A phenylalanine in one of the target's loops is the residue to watch: both the start and the far end of the binder's chain close in on it. The target is a DUF192 domain-containing protein from an unclassified member of the Elusimicrobiota, and the binder is a 93-residue minibinder. All structures and binding effects described here are computed, not measured.

Target sequence: MGRPQRVWRRSRQRGLCVPRQVRPGFGHRQVRAAALKGGTVKVFNKTKGLRVLGSAARAETFETRLLGLIPRTCLGAEEGLWLEPCAMIHMCFMRFAIDAVFVDRENRVLRVIENLRPWRFSPWVAGARGVLELPSGRCAGRVEEGDELEFTP
Starting binder sequence: ELEIEEEDFEHFKEAMKENGLDDPPMMKLFKLFKEAQKNPDTKPTREEILKAMKDNYGDLLTDEHWEILKEDLDDGHFIAAFIYLMEILIANQ

Predicted starting complex, target first:
Amino acid sequence: MGRPQRVWRRSRQRGLCVPRQVRPGFGHRQVRAAALKGGTVKVFNKTKGLRVLGSAARAETFETRLLGLIPRTCLGAEEGLWLEPCAMIHMCFMRFAIDAVFVDRENRVLRVIENLRPWRFSPWVAGARGVLELPSGRCAGRVEEGDELEFTP
Amino acid sequence: ELEIEEEDFEHFKEAMKENGLDDPPMMKLFKLFKEAQKNPDTKPTREEILKAMKDNYGDLLTDEHWEILKEDLDDGHFIAAFIYLMEILIANQ
């Protein structure tokens, strides 16, 4: 989630430094200057020598960090979402399950949660800087705790 | 547009209880947001929702929190507003 990651206390300060004229809104994207420069990244597992995701969107805006995949009905096999900063997630209002991978500042995998179902919460993962959300079943054979990941544009 | 669905309340209630986050005012607010989404021209009014949030969580909500919550409510983004409020509560556990 959300909480410390967004650590809504600490990262809120940084995520909300944009002038007051910018506002978040569901279904209506507000553009914040710096925080809205998101793109996609490719995710590789350096330890296992394989690709994890071909196109992970970066959730850099307040709206995308808040809502995550809630507006979606599914993910393609190579699609995902990178949430940073984030150390705990919830699945409230989600309509499908996902796999979740918690990653530290050195890109090591701290925790893998497979098939996290709607209306569930992850635990708080100490040390996590971000969470990679993937299609349910994608982590099997591709990601384990202790693996080192690589994120490239 | 995402909408709060009829069965979402029971799912939410169970999820919060299972995670030790059972909070009766938050359950009441869920119902208010759901009703406001369904009945924009009647009760609950925007003022009633704002009052309920202030009465139950006013000490936790900063001016910045209020600005975001009010904008979402004014725009009819009830799920976003509710999630934001829920996450503020969880962060202060």

That phenylalanine is F93. In the starting design it meets the binder's I4, D8, F30, I79, F82 and I83. Around it the target offers more apolar and aromatic surface (F62, L66, C92, W119, F121), along with H90 and the positively charged R95 and R120. The binder's helix 1 lies against W119, and its helix 5 runs past L66, H90 and F121.

Each variant below is built on the template, the best design so far. Try to guess each answer before reading it.

## Variant 1: I4M/K34I/H77L

Q: Does I4M/K34I/H77L improve complementarity at the interface with the target?

A: No, predicted binding worsens by a wide margin, and the starting design remains the template. I4, in the loop before helix 1, rests on the target's F93, whereas M4 turns to W119. On helix 2, K34 has no steady contact, but I34 reaches F93. H77, in a loop, finds no lasting partner either before or after. The pose shifts, and the binder's D8 and E18 lose their salt bridges to R95 and R120. Losing those charge pairs probably hurts.

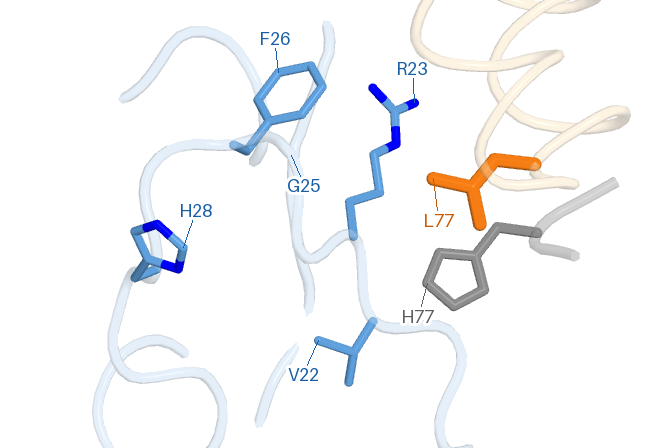
Close-up of H77L, with the old side chain gray, the new one orange, and target residues V22, R23, G25, F26 and H28 blue. Only one of the repeated predictions is pictured each time, with dashes for its possible hydrogen bonds; the text goes by what most predictions agree on, which may be fewer bonds.

## Variant 2: E1D/A80M/E87M

Q: Does the E1D/A80M/E87M variant hold on to the target more tightly?

A: Seemingly not; its predicted grip loosens greatly, and the template stands. E1, at the start of the chain, has no steady contact, and D1 only grazes R29. On helix 5, A80 brushes L66 and L67, while M80 packs against both and E63. E87 hydrogen-bonds to H90 and packs against it; M87 covers M88, H90 and F121. The binder settles in a different pose, and these added contacts don't explain the poor result.

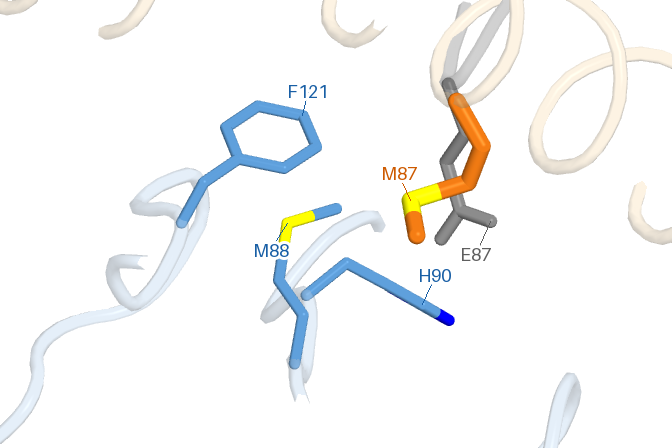
Close-up of E87M, with the old binder laid onto the new pose and target residues M88, H90 and F121 shown.

## Variant 3: E1Y/E3D/I90M

Q: Is the E1Y/E3D/I90M variant worse at binding than the template?

A: Yes, much worse, according to the prediction, so the template is unchanged. In the first loop, E1 touches nothing steadily and E3 skims R95. Near the end of helix 5, I90 packs against the target's F121. The model finds no reliable placement for the variant, so its new contacts can't be read. M90 is still apolar, and nothing visible accounts for the size of the drop.

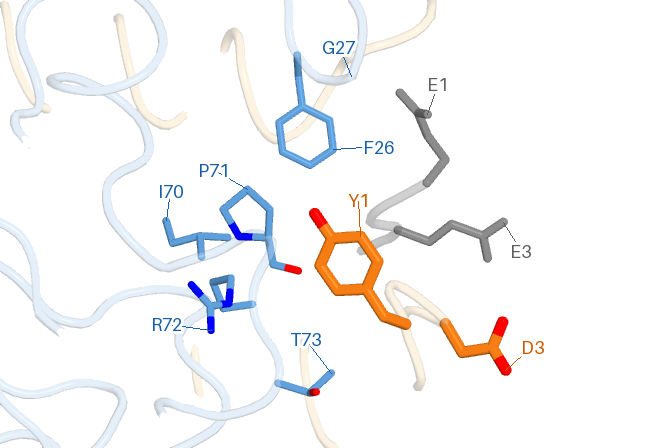
Close-up of E1Y and E3D, with the variant laid onto the earlier design's pose, near target residues F26, G27, I70, P71, R72 and T73.

## Variant 4: H11W/M86H/E87D

Q: Does H11W/M86H/E87D improve complementarity at the interface with the target?

A: No, binding is predicted to worsen sharply, and the template stays. All three positions touch the target. H11, on helix 1, hydrogen-bonds to W119 and packs against it. On helix 5, M86 covers H90 and C92, and E87 both hydrogen-bonds to H90 and packs there. The variant's pose is too uncertain to show what replaces these contacts. Aspartate is shorter than glutamate, so D87 may reach H90 less well, but the other two substitutions could matter as much.

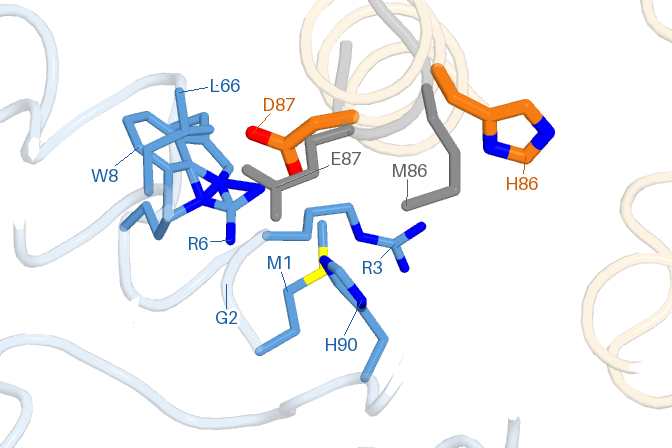
Close-up of M86H and E87D, with the variant laid onto the earlier design's pose, near target residues M1, G2, R3, R6, W8, L66 and H90.

## Variant 5: L2I/I68Q/A80M

Q: Does the L2I/I68Q/A80M variant hold on to the target more tightly?

A: Seemingly yes; the prediction clearly favors it, and it becomes the new template. In the first loop, L2 sits against I70 and P71, while I2 sits against L67 and I70. On helix 4, both I68 and Q68 pack against F62. On helix 5, A80 merely brushes L66 and L67, but M80 covers both, plus F26 and E63. The pose shifts: E3's backbone now hydrogen-bonds to R95 and E87 gains L66, while I79 leaves F93. M80's larger apolar side chain probably helps, although A80M also appears in variant 2, so its surroundings seem to matter.

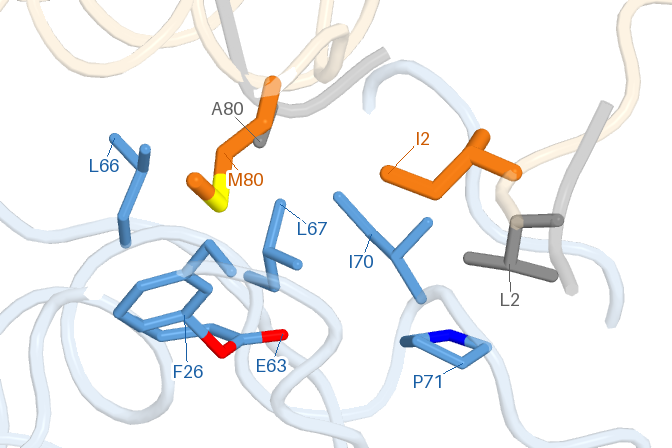
Close-up of L2I and A80M, with target residues F26, E63, L66, L67, I70 and P71 shown.

## Variant 6: D63Q/E64M/Y84E

Q: Is the D63Q/E64M/Y84E variant worse at binding than the template?

A: Yes, worse, by the prediction, and the template is kept. On helix 4, position 63 has no steady contact before or after, and M64 adds only a light touch on V22. On helix 5, Y84 packs against F62 and L66, while E84 places a negative charge near the target's E63. The pose shifts; M86 gains F93, but I2 loses L67, M80 loses E63 and I83 loses L66. Repulsion between E84 and E63 is a likely contributor.

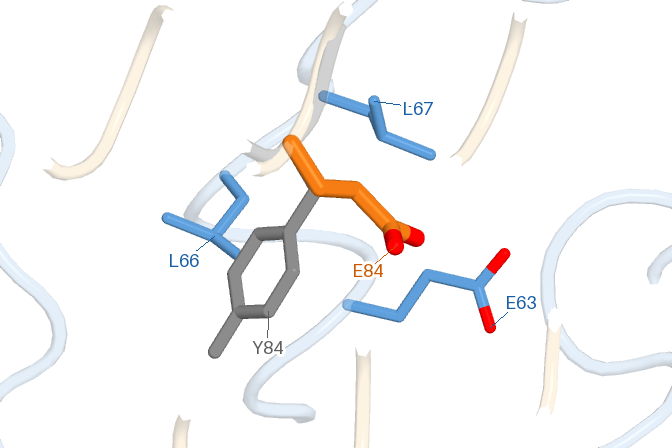
Close-up of Y84E, with the old binder laid onto the new pose and target residues E63, L66 and L67 shown.

## Variant 7: E67Q/Q68I/I90K

Q: Does E67Q/Q68I/I90K improve complementarity at the interface with the target?

A: No, the prediction is for much weaker binding, and the template holds. On helix 4, E67 has no steady contact and Q68 lies against F62. On helix 5, I90 packs against F121. No trustworthy pose emerges for the variant. Lysine's charge probably suits an apolar contact poorly, but Q68I, which restores the starting residue, may also contribute.

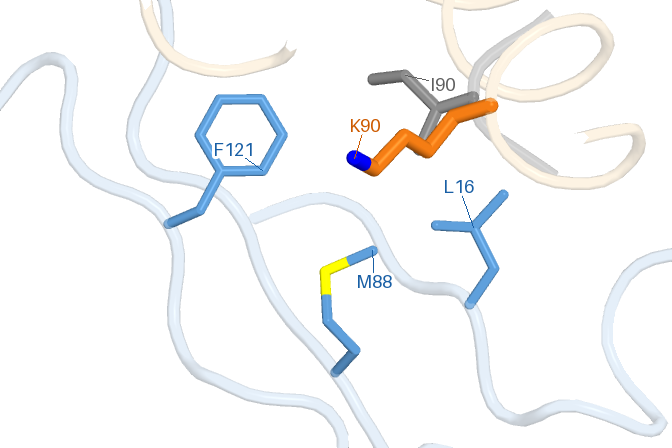
Close-up of I90K, with the variant laid onto the earlier design's pose, near target residues L16, M88 and F121.

## Variant 8: D8W/F12W/D63A

Q: Does the D8W/F12W/D63A variant hold on to the target more tightly?

A: Seemingly not; its grip is predicted to loosen severely, and the template stays. On helix 1, D8 forms a salt bridge with R95 and packs against W119, which F12 also covers. D63, on helix 4, has no steady contact. The variant's placement can't be trusted, so its contacts remain unknown. Tryptophan is far bulkier than aspartate, so crowding at position 8 is one plausible reason.

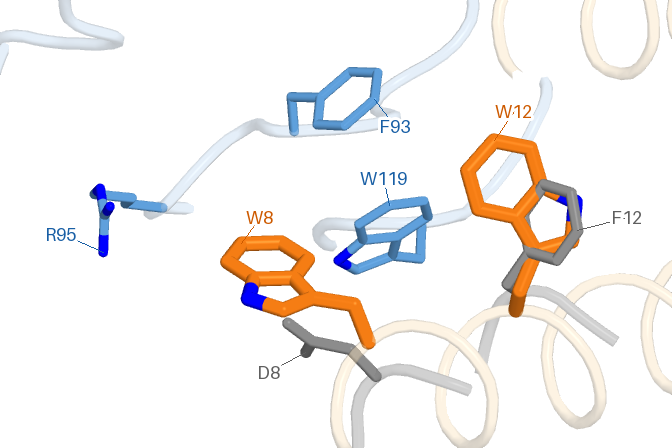
Close-up of D8W and F12W, with target residues F93, R95 and W119 shown.

## Variant 9: F30Y/Q68I/D72E

Q: Is the F30Y/Q68I/D72E variant worse at binding than the template?

A: Yes, far worse, as modelled, so the template carries on. F30, on helix 2, packs against F93, and Y30 has no steady contact. On helix 4, Q68 and I68 both meet F62, while position 72 trades a faint touch on F62 for one on R29. The pose shifts. E71 gains a salt bridge with R29 and L89 gains W8, but E5 loses its salt bridge with R95 and I2 loses L67. The lost charge pair and F93 contact probably outweigh the gains.

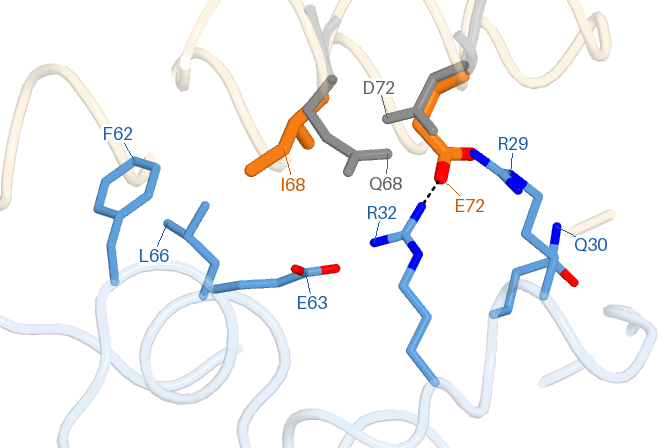
Close-up of Q68I and D72E, with the old binder laid onto the new pose and target residues R29, Q30, R32, F62, E63 and L66 shown.

## Variant 10: E5T/H11R/F12M

Q: Does E5T/H11R/F12M improve complementarity at the interface with the target?

A: No, predicted binding worsens greatly, and the template remains. E5, in the first loop, packs against R95 and forms a salt bridge with it; T5 has no steady contact. On helix 1, H11 hydrogen-bonds to W119, while R11 only packs there. F12 and M12 both cover W119. The pose is different. Threonine has no charge to pair with R95, which is a likely part of the loss.

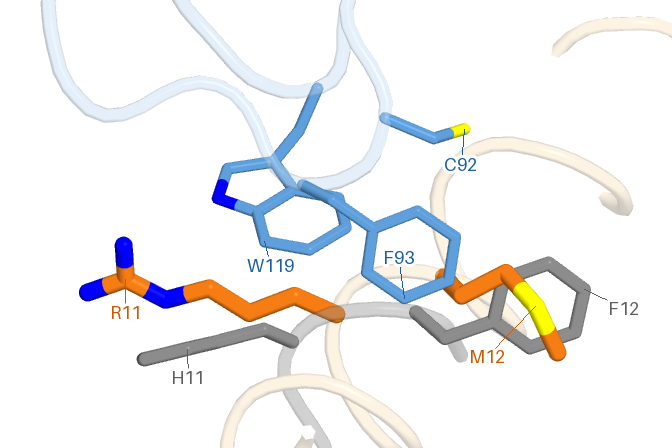
Close-up of H11R and F12M, with target residues C92, F93 and W119 shown.

## Variant 11: E64D/D75E/A91P

Q: Does the E64D/D75E/A91P variant hold on to the target more tightly?

A: Seemingly not; its predicted grip loosens, and the template is unchanged. On helix 4, position 64 has no steady contact in either form, and D75's light touch on F26 disappears with E75. Position 91, on helix 5, is also without a steady contact before and after. The pose shifts, and I79 gains F93. The contacts don't explain the result; proline often disturbs a helix, which may play a part.

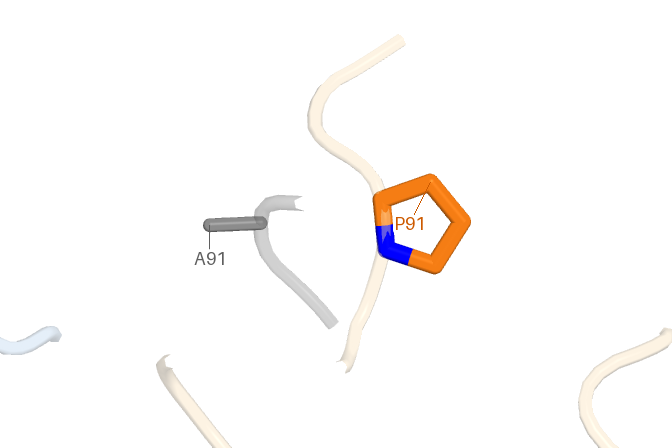
Close-up of A91P, with the old binder laid onto the new pose and no target residue close enough to be drawn.

## Variant 12: D72L/H77K/E87M

Q: Is the D72L/H77K/E87M variant worse at binding than the template?

A: No, it's predicted to be better, and it becomes the new template. On helix 4, D72 grazes F62, whereas L72 packs against F62 and L66. In the loop before helix 5, H77 packs against F26 and its side chain hydrogen-bonds to that residue's backbone; K77 forms a salt bridge with E63 instead. On helix 5, E87 contacts L66 and hydrogen-bonds to H90, while M87 covers M88, I89, H90 and F121. The pose is different. Apolar side chains at 72 and 87 probably suit these surfaces, though E87M also appears in the weaker variant 2.

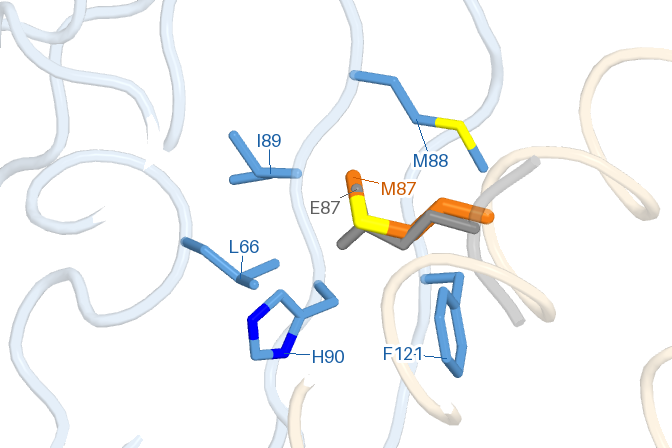
Close-up of E87M, with the old binder laid onto the new pose and target residues L66, M88, I89, H90 and F121 shown.

## Variant 13: D8W/N19I/A91Y

Q: Does D8W/N19I/A91Y improve complementarity at the interface with the target?

A: No, binding is expected to be much worse, and the template stays. On helix 1, D8 and W8 both meet F93 and W119, while N19's slight touch on F121 becomes firm packing with I19. On helix 5, A91 sits against W124, but Y91 moves to M88. A15 and M16 gain F121 and F30 gains F93; I2 and F12 lose F93, and L72 loses L66. These mixed changes don't explain so large a drop, though tryptophan's bulk may again be a problem.

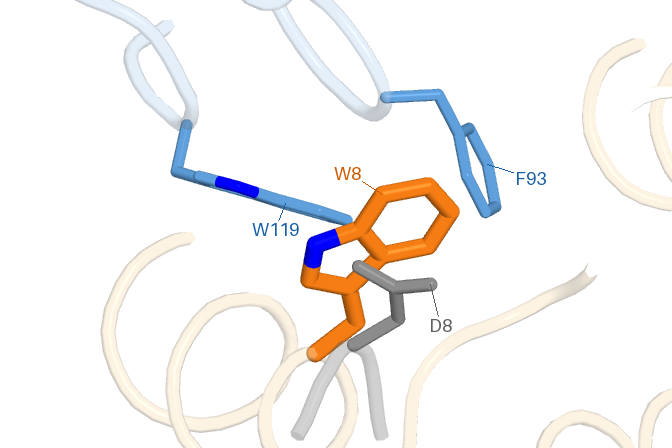
Close-up of D8W, with target residues F93 and W119 shown.

## Variant 14: I2M/I83A/I90L

Q: Does the I2M/I83A/I90L variant hold on to the target more tightly?

A: Seemingly not; a much looser grip is predicted, and the template holds. I2 touches I70 and F93, but M2 keeps only I70. On helix 5, I83 covers H90, C92 and F93, and A83 keeps only C92; I90 meets M88 and F121, and L90 keeps only F121. D8 and E18 gain salt bridges with R95 and R117, and A15 gains W119. However, D8 and H11 lose W119, and F12 loses F93. Alanine's small size probably leaves F93 less covered.

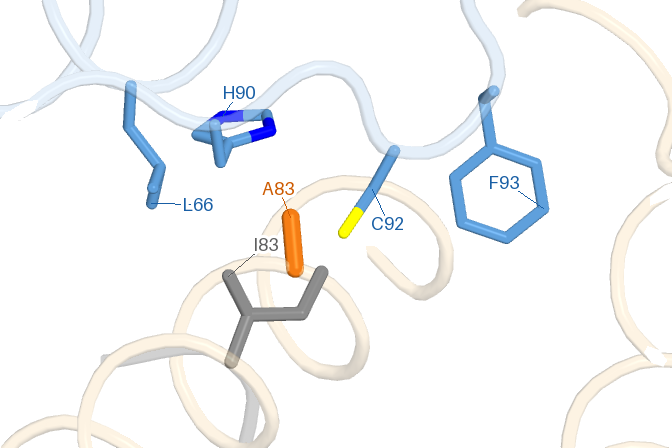
Close-up of I83A, with target residues L66, H90, C92 and F93 shown.

## Variant 15: I2L/Y84F/M87E

Q: Is the I2L/Y84F/M87E variant worse at binding than the template?

A: Yes, much worse, by the prediction, and the template is kept. L2 keeps I70 but loses F93. On helix 5, F84 keeps Y84's contacts with F62 and L66, while E87 hydrogen-bonds to H90 and packs there but gives up M88, I89 and F121. The pose shifts. E3's backbone and D8 both engage R95, and H11 hydrogen-bonds to W119, yet D8 and F12 leave F93 and L72 leaves L66. The new polar contacts probably don't repay the lost apolar ones.

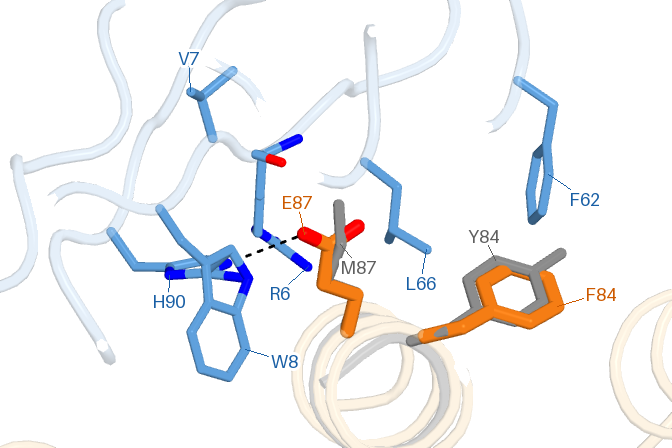
Close-up of Y84F and M87E, with the old binder laid onto the new pose and target residues R6, V7, W8, F62, L66 and H90 shown.

## Variant 16: I4V/L72I/I83S

Q: Does I4V/L72I/I83S improve complementarity at the interface with the target?

A: No, predicted binding worsens by a wide margin, and the template is unchanged. V4 keeps I4's contact with F93. I72 keeps F62 but loses L66. S83 hydrogen-bonds to H90 but gives up C92 and F93. The pose shifts: A15, N19 and F30 gain W119, F121 and F93 respectively, while I2 and F12 lose F93 and M87 loses I89. Serine is small and polar, so it probably covers the apolar surface poorly.

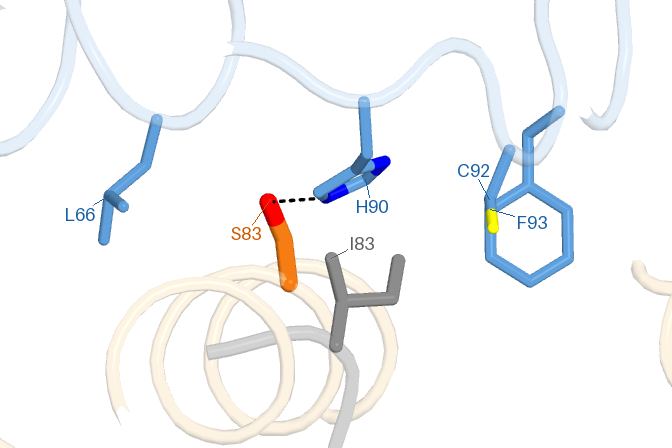
Close-up of I83S, with target residues L66, H90, C92 and F93 shown.

## The best design

Variant 12 is the overall best, and it is predicted to bind far better than the starting design. It carries L2I/I68Q/D72L/H77K/A80M/E87M.

Best binder sequence: EIEIEEEDFEHFKEAMKENGLDDPPMMKLFKLFKEAQKNPDTKPTREEILKAMKDNYGDLLTDEHWEQLKELLDDGKFIMAFIYLMMILIANQ

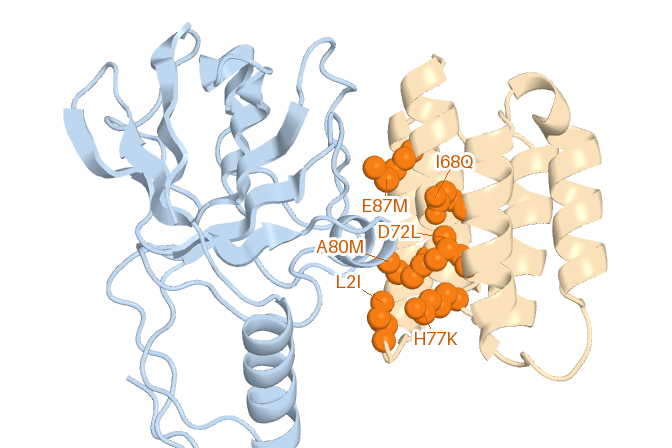
The whole final complex, with the target pale blue, the binder pale orange, and the side chains that differ from the start shown as orange spheres.

## What this target wants from a binder

The predictions favor a mostly apolar surface built around F93. In the best design, I2, I4, F12, I79 and I83 meet it. Isoleucine at 2, 4 and 83 is the safest choice: every replacement tried from the best design at these positions sits in a much weaker variant, though always alongside other substitutions.

Helices 4 and 5 want apolar side chains facing F62, L66 and F121: L72, M80, M87 and I90, with aromatic Y84 beside them. Glutamate at 84 looks unwise near E63, whereas K77 offers that residue an opposite charge. Q68 appears in both improved designs, but its own effect is never isolated.

On helix 1, the predictions favor keeping D8, H11 and F12 near W119, and E18 paired with R120. Both variants with D8W do much worse.

Avoid small or polar side chains against F93, negative charge near E63, and proline late in helix 5. Above all, judge substitutions in context: A80M and E87M fall short together in variant 2, yet each belongs to a later improvement.